Client: My target is acylphosphatase from Rhodopseudomonas palustris: MSTTIRQVMVRGRVQGVGYRAWLAMTAEAQGLEGWVRNRRDGSVEALLAGRETVVAEMISRCRTGPSAAHVDEVIVEEAGQDALNLRYAGERFSILSTL

My starting antibody Fv is: VH: QVQLVQSGAEVKKPGASVKVSCKASGYTSDDYLIHWVRQAPGQGLEWMGRIYIDVVYPKYAPRLQDRVTMTRDTSTSTVYMELSSLRSEDTAVYYCARDERELQLEADVWGQGTTVTVSS VL: DVVMTQSPLSLPVTLGQPASISCKSSQSLVSNNGDTYLNWFQQRPGQSPRRLIYKASNRDSGVPDRFSGSGSGTDFTLKISRVEAEDVGVYYCMQLASEAYTFGQGTRLEIK

In silico complex, binder last:
Amino acid sequence: MSTTIRQVMVRGRVQGVGYRAWLAMTAEAQGLEGWVRNRRDGSVEALLAGRETVVAEMISRCRTGPSAAHVDEVIVEEAGQDALNLRYAGERFSILSTL
Amino acid sequence: QVQLVQSGAEVKKPGASVKVSCKASGYTSDDYLIHWVRQAPGQGLEWMGRIYIDVVYPKYAPRLQDRVTMTRDTSTSTVYMELSSLRSEDTAVYYCARDERELQLEADVWGQGTTVTVSS
Amino acid sequence: DVVMTQSPLSLPVTLGQPASISCKSSQSLVSNNGDTYLNWFQQRPGQSPRRLIYKASNRDSGVPDRFSGSGSGTDFTLKISRVEAEDVGVYYCMQLASEAYTFGQGTRLEIK
């Protein structure tokens, strides 16, 4: 089973609206691994790893986000396995500190 | 210096609930997790679960997940562990401990412990 | 769940002599990034646990150099080169390579 890894940057009114918790819970429910964090520039950054079709569906959901969010843009890039090493020990999906 | 200060000892009857607080001080950011670990008299340590400080995203030990709730109040830098439907075997010292991700410090700072006694 | 098994459970030691505590895990504690997620804790009588060793072999700040950790995979050892009176307490290994942290049963170190 091949694993797709994508870095996702979400821009808009996306901090302080429950976006990170929503993303982590939604991705985990779909069996995805990765992490999510706020960026100091106001964006939300995520890493999504899993089956290609599931990752693509999650990215599509990120364009809407939780109900309080207003997403202006979602930028997607390929990422490598090393990016997953930022997760907390033992966690499949982590919420990281703001960078 | 980083400190975790817990609420005082509790005596409860079977079937009641207990809520233990853990207040953090000396932190400069919200980039840590708080774990709860308990120790029954004469017994070893048992992990109960953990919570992030900055986001509501708890994880609980499977044995306890139906009875434990962890919450936080970011305005006071305090986390709470609530255990419901108490039984005599829940008599223990309950500890909070932190993980600091950036320095990879797992359970490096512990609270002083809170004794919970469940007796009929 | 990952089962952590310590031996011995009781360890009487003469002051100034070495002590050695074994911890075995039911599965490998090595993560994909090559780190080994095994910590050692000391709990002195009446006190909270204190971390001594992280990632199997790294001593925490303020921990005397007479404490050392070693091992890999599933077999780990905590050594005290010269036991002092202040070392009395219970020692625990803990794995954090899974979502549910688990501890060994503890080893009670006592002075003979």

How does it sit?

Consultant: The complexes are computer models, so every binding outcome is a prediction rather than a measurement. Numbering is sequential along each chain. I label binder residues heavy or light, and the rest are the target's.

Heavy V55 and heavy Y57 cover I95 and the helix bearing A21, A24 and M25. Salt bridges join heavy R50 to E91, heavy D54 to R20 and heavy K59 to E28. Heavy Y52 hydrogen-bonds to E91 and the I95 backbone. Heavy R101 rests against Y88, while the light chain meets N85, A89 and G90.

Client: What does heavy K59N/light E99L do?

Consultant: Heavy K59 pairs with E28, while light E99 sits near that same acid and bonds to the G90 backbone. Predicted binding is about unchanged, so the start remains our template. The asparagine makes no lasting contact, and the leucine lies against G90 and E91. Relieved repulsion may offset the lost bonds.

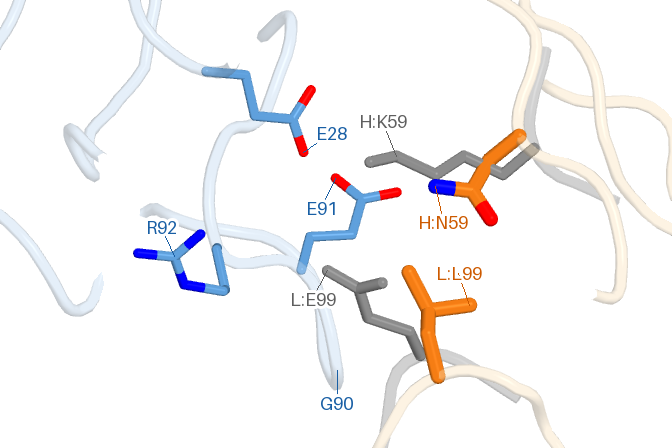
Heavy K59N/light E99L is shown near E28 and G90–R92, with old side chains gray, new ones orange and target residues blue. Here and below, any dashes link polar atoms that lie close in one sampled model; the description keeps to bonds found in a majority of the models.

Client: And heavy Y57L/K59H?

Consultant: The tyrosine covers A24, M25 and I95, and both original residues bond to E28. This variant is expected to be a weaker binder. Leucine retains M25 and I95, but neither replacement holds E28, probably loosening the grip on the helix.

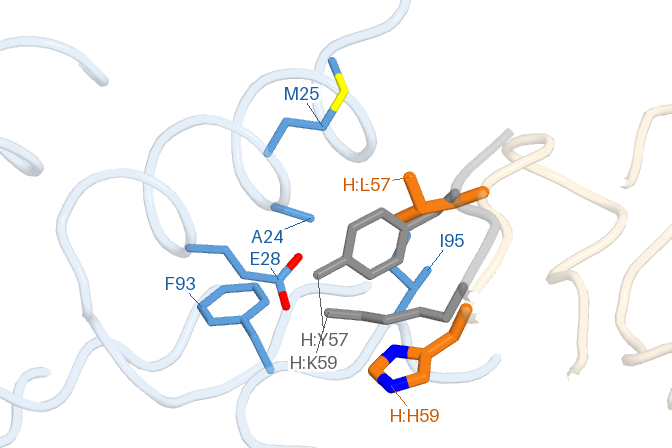
Heavy Y57L/K59H appears with A24, M25, E28 and I95.

Client: What about heavy L33H/Y52S?

Consultant: Heavy L33 has no stable contact, whereas heavy Y52 engages E91 and I95. Predicted binding is weaker. Histidine only grazes Y88 and E91, and serine seems too short to reach the tyrosine's partners.

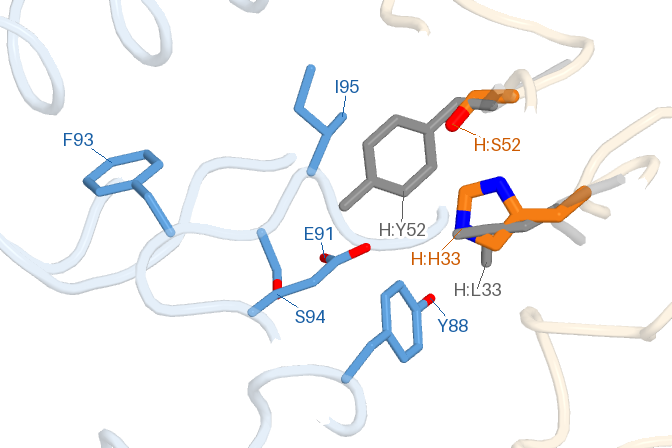
Heavy L33H/Y52S is drawn with Y88, E91 and I95.

Client: How does heavy D30T/I53M fare?

Consultant: Neither original residue steadily touches the target. The pair is predicted to stabilize the complex and enters the template. The replacements also lack steady contacts, so the interface doesn't explain the gain.

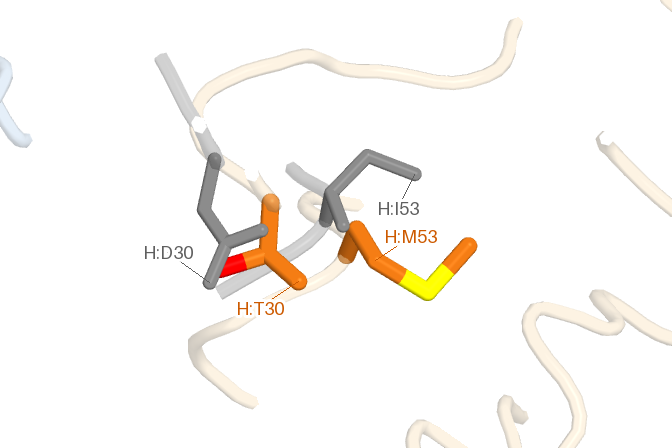
Heavy D30T/I53M has no target residue close enough to draw.

Client: And light A97V/Y101W?

Consultant: Light A97 brushes G90, and light Y101 hydrogen-bonds to the A89 backbone. These changes are predicted to destabilize the complex. Valine skims A89 and G90, while tryptophan loses contact, perhaps for want of the hydroxyl. Light E99 also loses a bond to the R92 backbone.

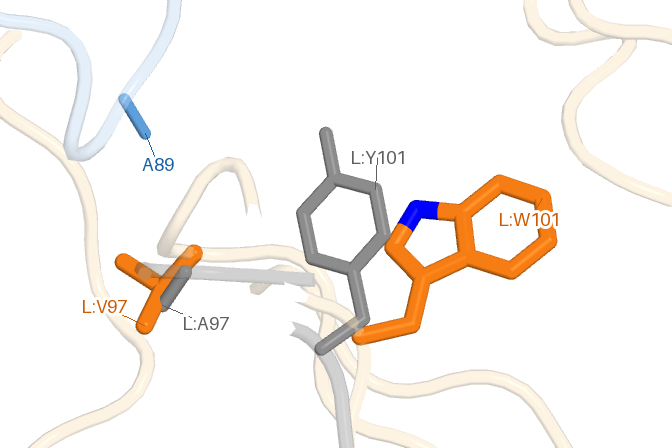
Light A97V/Y101W appears beside A89, with the old binder overlaid on the new pose.

Client: What happens with heavy Y52F/light E99R?

Consultant: The tyrosine bonds to E91 and I95, the glutamate to the G90 and R92 backbones. Predicted binding weakens. Phenylalanine still meets I95 but lacks the hydrogen bonds, and arginine hardly reaches G90. Light L96 and light Y101 also lose their bonds to G90 and A89, suggesting a disrupted polar network.

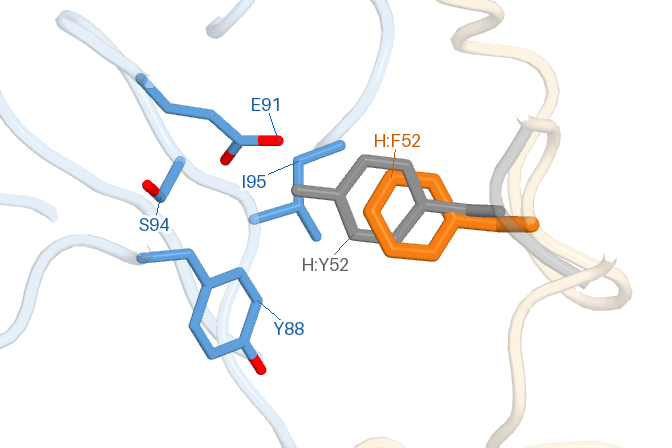
Heavy Y52F is shown among Y88, E91 and I95.

Client: And heavy Y52W/light E99W?

Consultant: The same bonds to E91, I95, G90 and R92 are involved. A weaker binder is expected. Heavy W52 contacts Y88, I95 and L96 and keeps the I95 backbone bond, but loses E91. Light W99 merely brushes G90. Extra packing apparently cannot replace the lost hydrogen bonds.

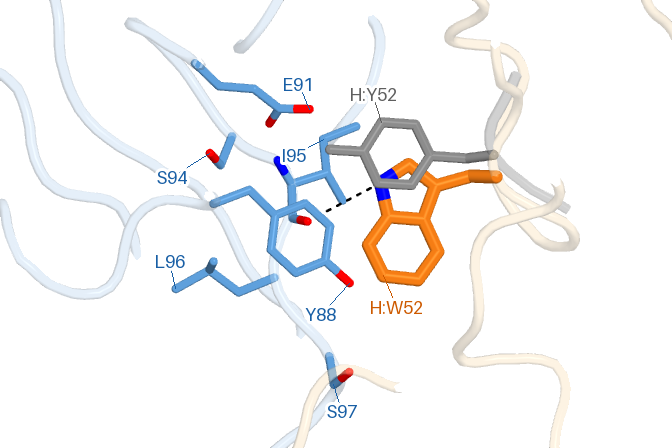
Heavy Y52W appears with Y88, E91, I95 and L96.

Client: What about light N32S/L96F?

Consultant: Light N32 skims Q81, N85 and R87, and light L96 bonds to G90, backbone to backbone. Predicted binding stays similar, and the template stands. Serine bonds to N85, while phenylalanine keeps the G90 bond and leans on A89. These additions seem to count for little.

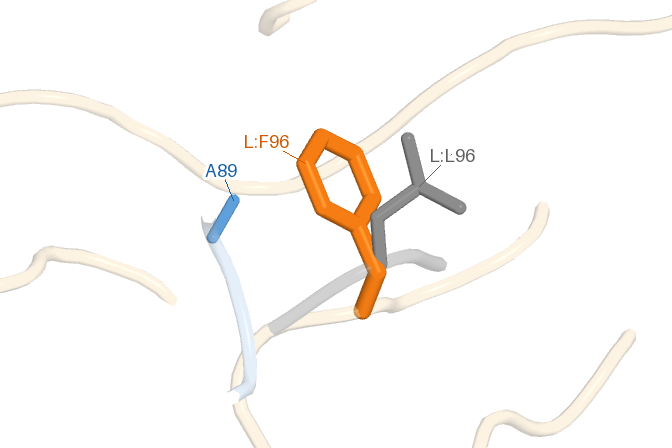
Light L96F is drawn beside A89.

Client: And heavy R50I/light L96W?

Consultant: The arginine pairs with E91, and the leucine's backbone with G90. Predicted binding is far weaker. No reliable arrangement emerges, so the new contacts are unknown. Losing the charge or crowding the loop with tryptophan could be responsible.

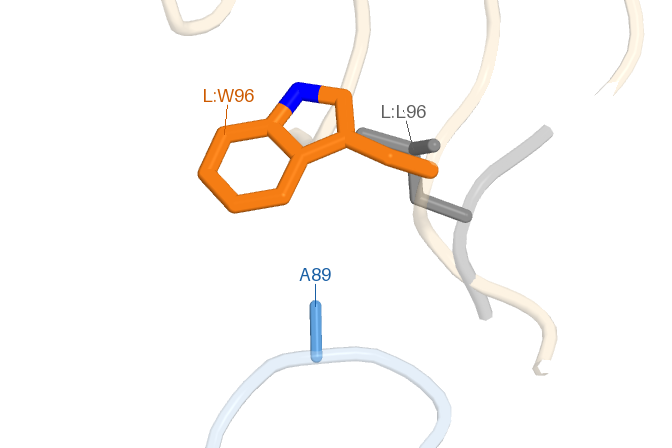
Light L96W is shown with A89.

Client: How about heavy R101S/light Y37M?

Consultant: In this template, heavy R101 lies against Y88 and pairs with E91, while light Y37 covers A89. The variant is expected to bind more weakly. Serine only grazes Y88, and methionine A89. The binder shifts and finds other contacts with Y88 and L86, which apparently fail to compensate.

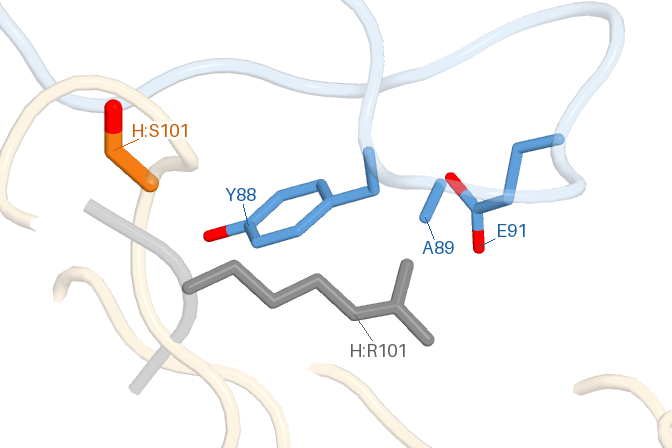
Heavy R101S appears with Y88, A89 and E91.

Client: What does heavy V55W/light S98L do?

Consultant: The valine nestles against A21 and I95, and the serine brushes G90. This pair is predicted to destabilize the complex greatly, leaving no trustworthy pose. Tryptophan may be too large for the valine's space, though the leucine could contribute.

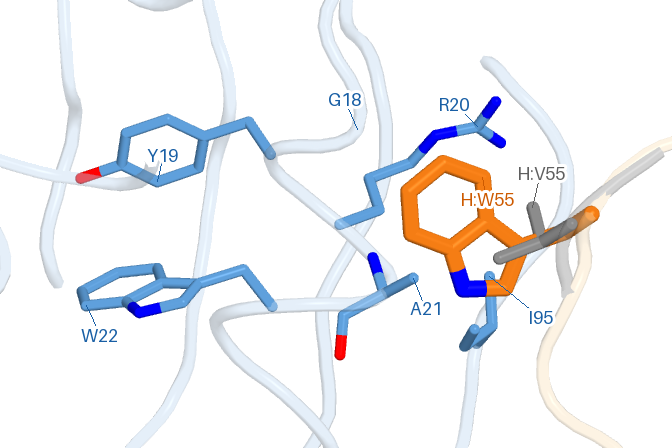
Heavy V55W appears near R20, A21 and I95, with the variant overlaid on the template's pose.

Client: And heavy D99T/light S98D?

Consultant: Heavy D99 has no lasting contact, and light S98 just reaches G90. Predicted binding is stronger, so both changes join the template. Light D98 forms a salt bridge with R92, a plausible cause, although the threonine could help without touching the target.

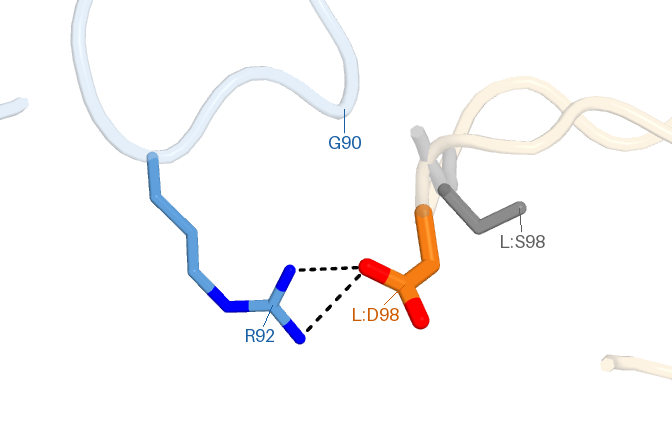
Light S98D is drawn with G90 and R92.

Client: What about heavy Y52L/light Y101N?

Consultant: Heavy Y52 touches Y88 and bonds to E91 and I95, while light Y101 bonds to the A89 backbone. A much weaker binder is expected. Leucine still meets Y88 and I95, but both tyrosines' hydrogen bonds vanish, as do neighboring bonds to G90 and F93. Weakening both chains' hold probably explains the large loss.

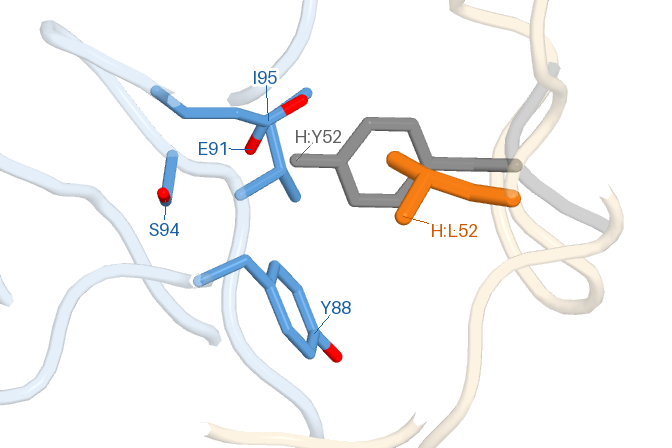
Heavy Y52L is shown among Y88, E91 and I95.

Client: And heavy R101K/A107L?

Consultant: The arginine rests on Y88, and the alanine has no steady partner. This variant is expected to be a stronger binder and becomes the template. Lysine keeps Y88 and adds a bond to the I95 backbone, while neighbors gain contacts with Y88, E91 and F93. That closer fit may explain it, though the leucine could act indirectly.

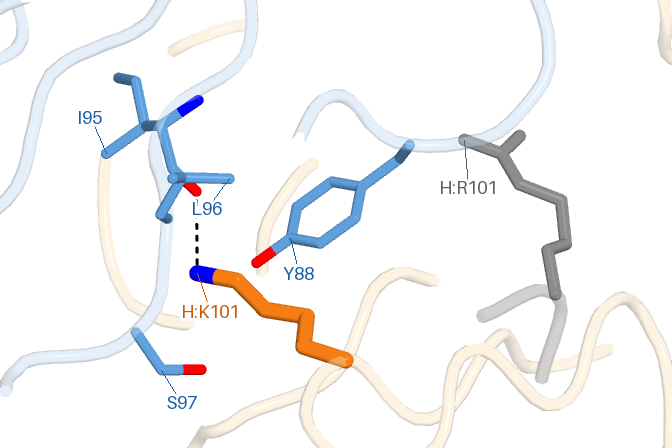
Heavy R101K appears with Y88 and I95, with the old binder overlaid on the new pose.

Client: How does heavy R50K/light E99W fare?

Consultant: The arginine pairs with E91, and the glutamate bonds to G90 and now forms a salt bridge with R92. Predicted binding is weaker. Lysine preserves the E91 bridge and tryptophan the G90 bond. Losing the R92 bridge and some nearby packing may be the cost.

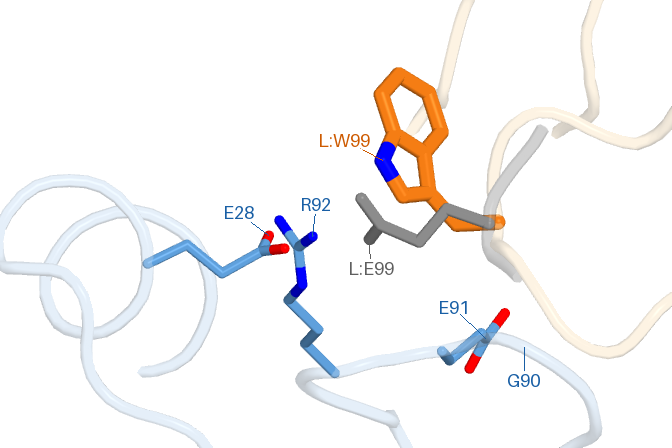
Light E99W is drawn with E28 and G90–R92.

Client: And heavy V56I/Q104N?

Consultant: The valine skims A21 and M25, and the glutamine touches Y88. Predicted binding holds about level, so the template stays. Isoleucine behaves like valine, while the shorter asparagine loses Y88, suggesting that contact is dispensable. Light E99 also loses its R92 bridge here, so that bridge alone may not explain the previous result.

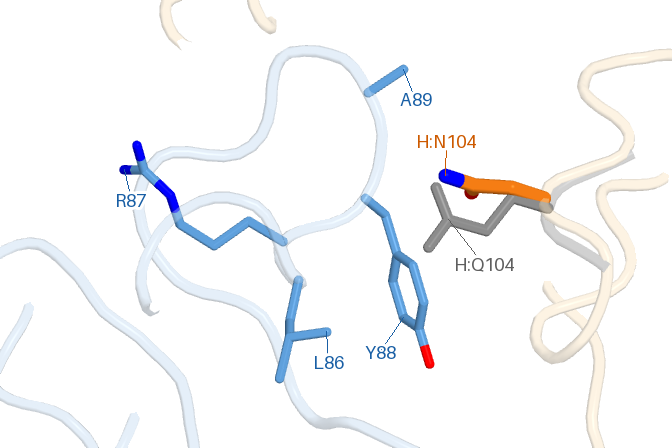
Heavy Q104N appears beside L86–A89.

Client: What about heavy K59R/E106I?

Consultant: The lysine pairs with E28, and the glutamate lies against A89. Predicted stability is much the same, and the template is kept. Arginine preserves the salt bridge, while isoleucine's fainter contact with A89 seems to matter little.

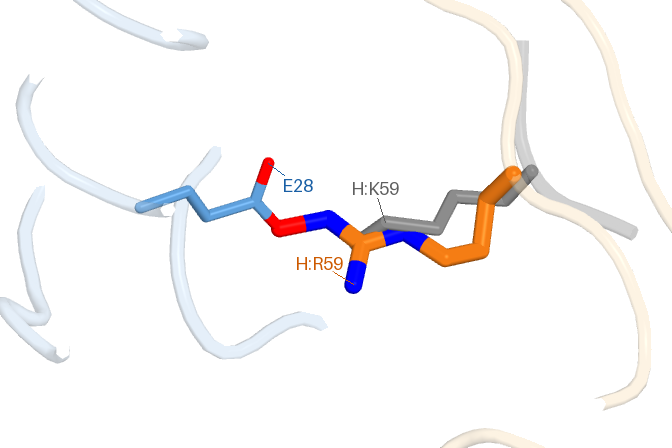
Heavy K59R is shown with E28.

Client: Which design ranks highest overall?

Consultant: The one carrying heavy D30T/I53M/D99T/R101K/A107L and light S98D, with a confidently modeled interface and far stronger predicted binding than the start: VH: QVQLVQSGAEVKKPGASVKVSCKASGYTSTDYLIHWVRQAPGQGLEWMGRIYMDVVYPKYAPRLQDRVTMTRDTSTSTVYMELSSLRSEDTAVYYCARTEKELQLELDVWGQGTTVTVSS VL: DVVMTQSPLSLPVTLGQPASISCKSSQSLVSNNGDTYLNWFQQRPGQSPRRLIYKASNRDSGVPDRFSGSGSGTDFTLKISRVEAEDVGVYYCMQLADEAYTFGQGTRLEIK

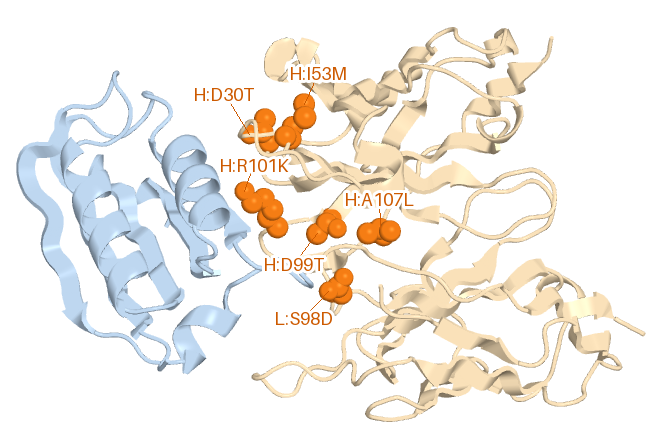
The whole complex shows the target in pale blue, the binder in pale orange and the changed side chains as orange spheres.

Client: So what does this target want from a binder?

Consultant: The predictions favor a polar grip on the Y88–R92 loop, alongside packing over I95 and the helix. That means arginine at heavy 50 for E91, hydrogen-bonding tyrosines at heavy 52, heavy 57 and light 101, and a compact hydrophobic side chain at heavy 55. They also favor lysine at heavy 101, reaching Y88 and I95, and an acid at light 98 facing R92. Heavy 56, 59, 104 and 106 look more tolerant.

They argue against replacing those tyrosines, shortening heavy 101 to serine, or putting tryptophan at heavy 55, light 96 or light 99. Because the changes come in pairs, each single-position preference remains an inference.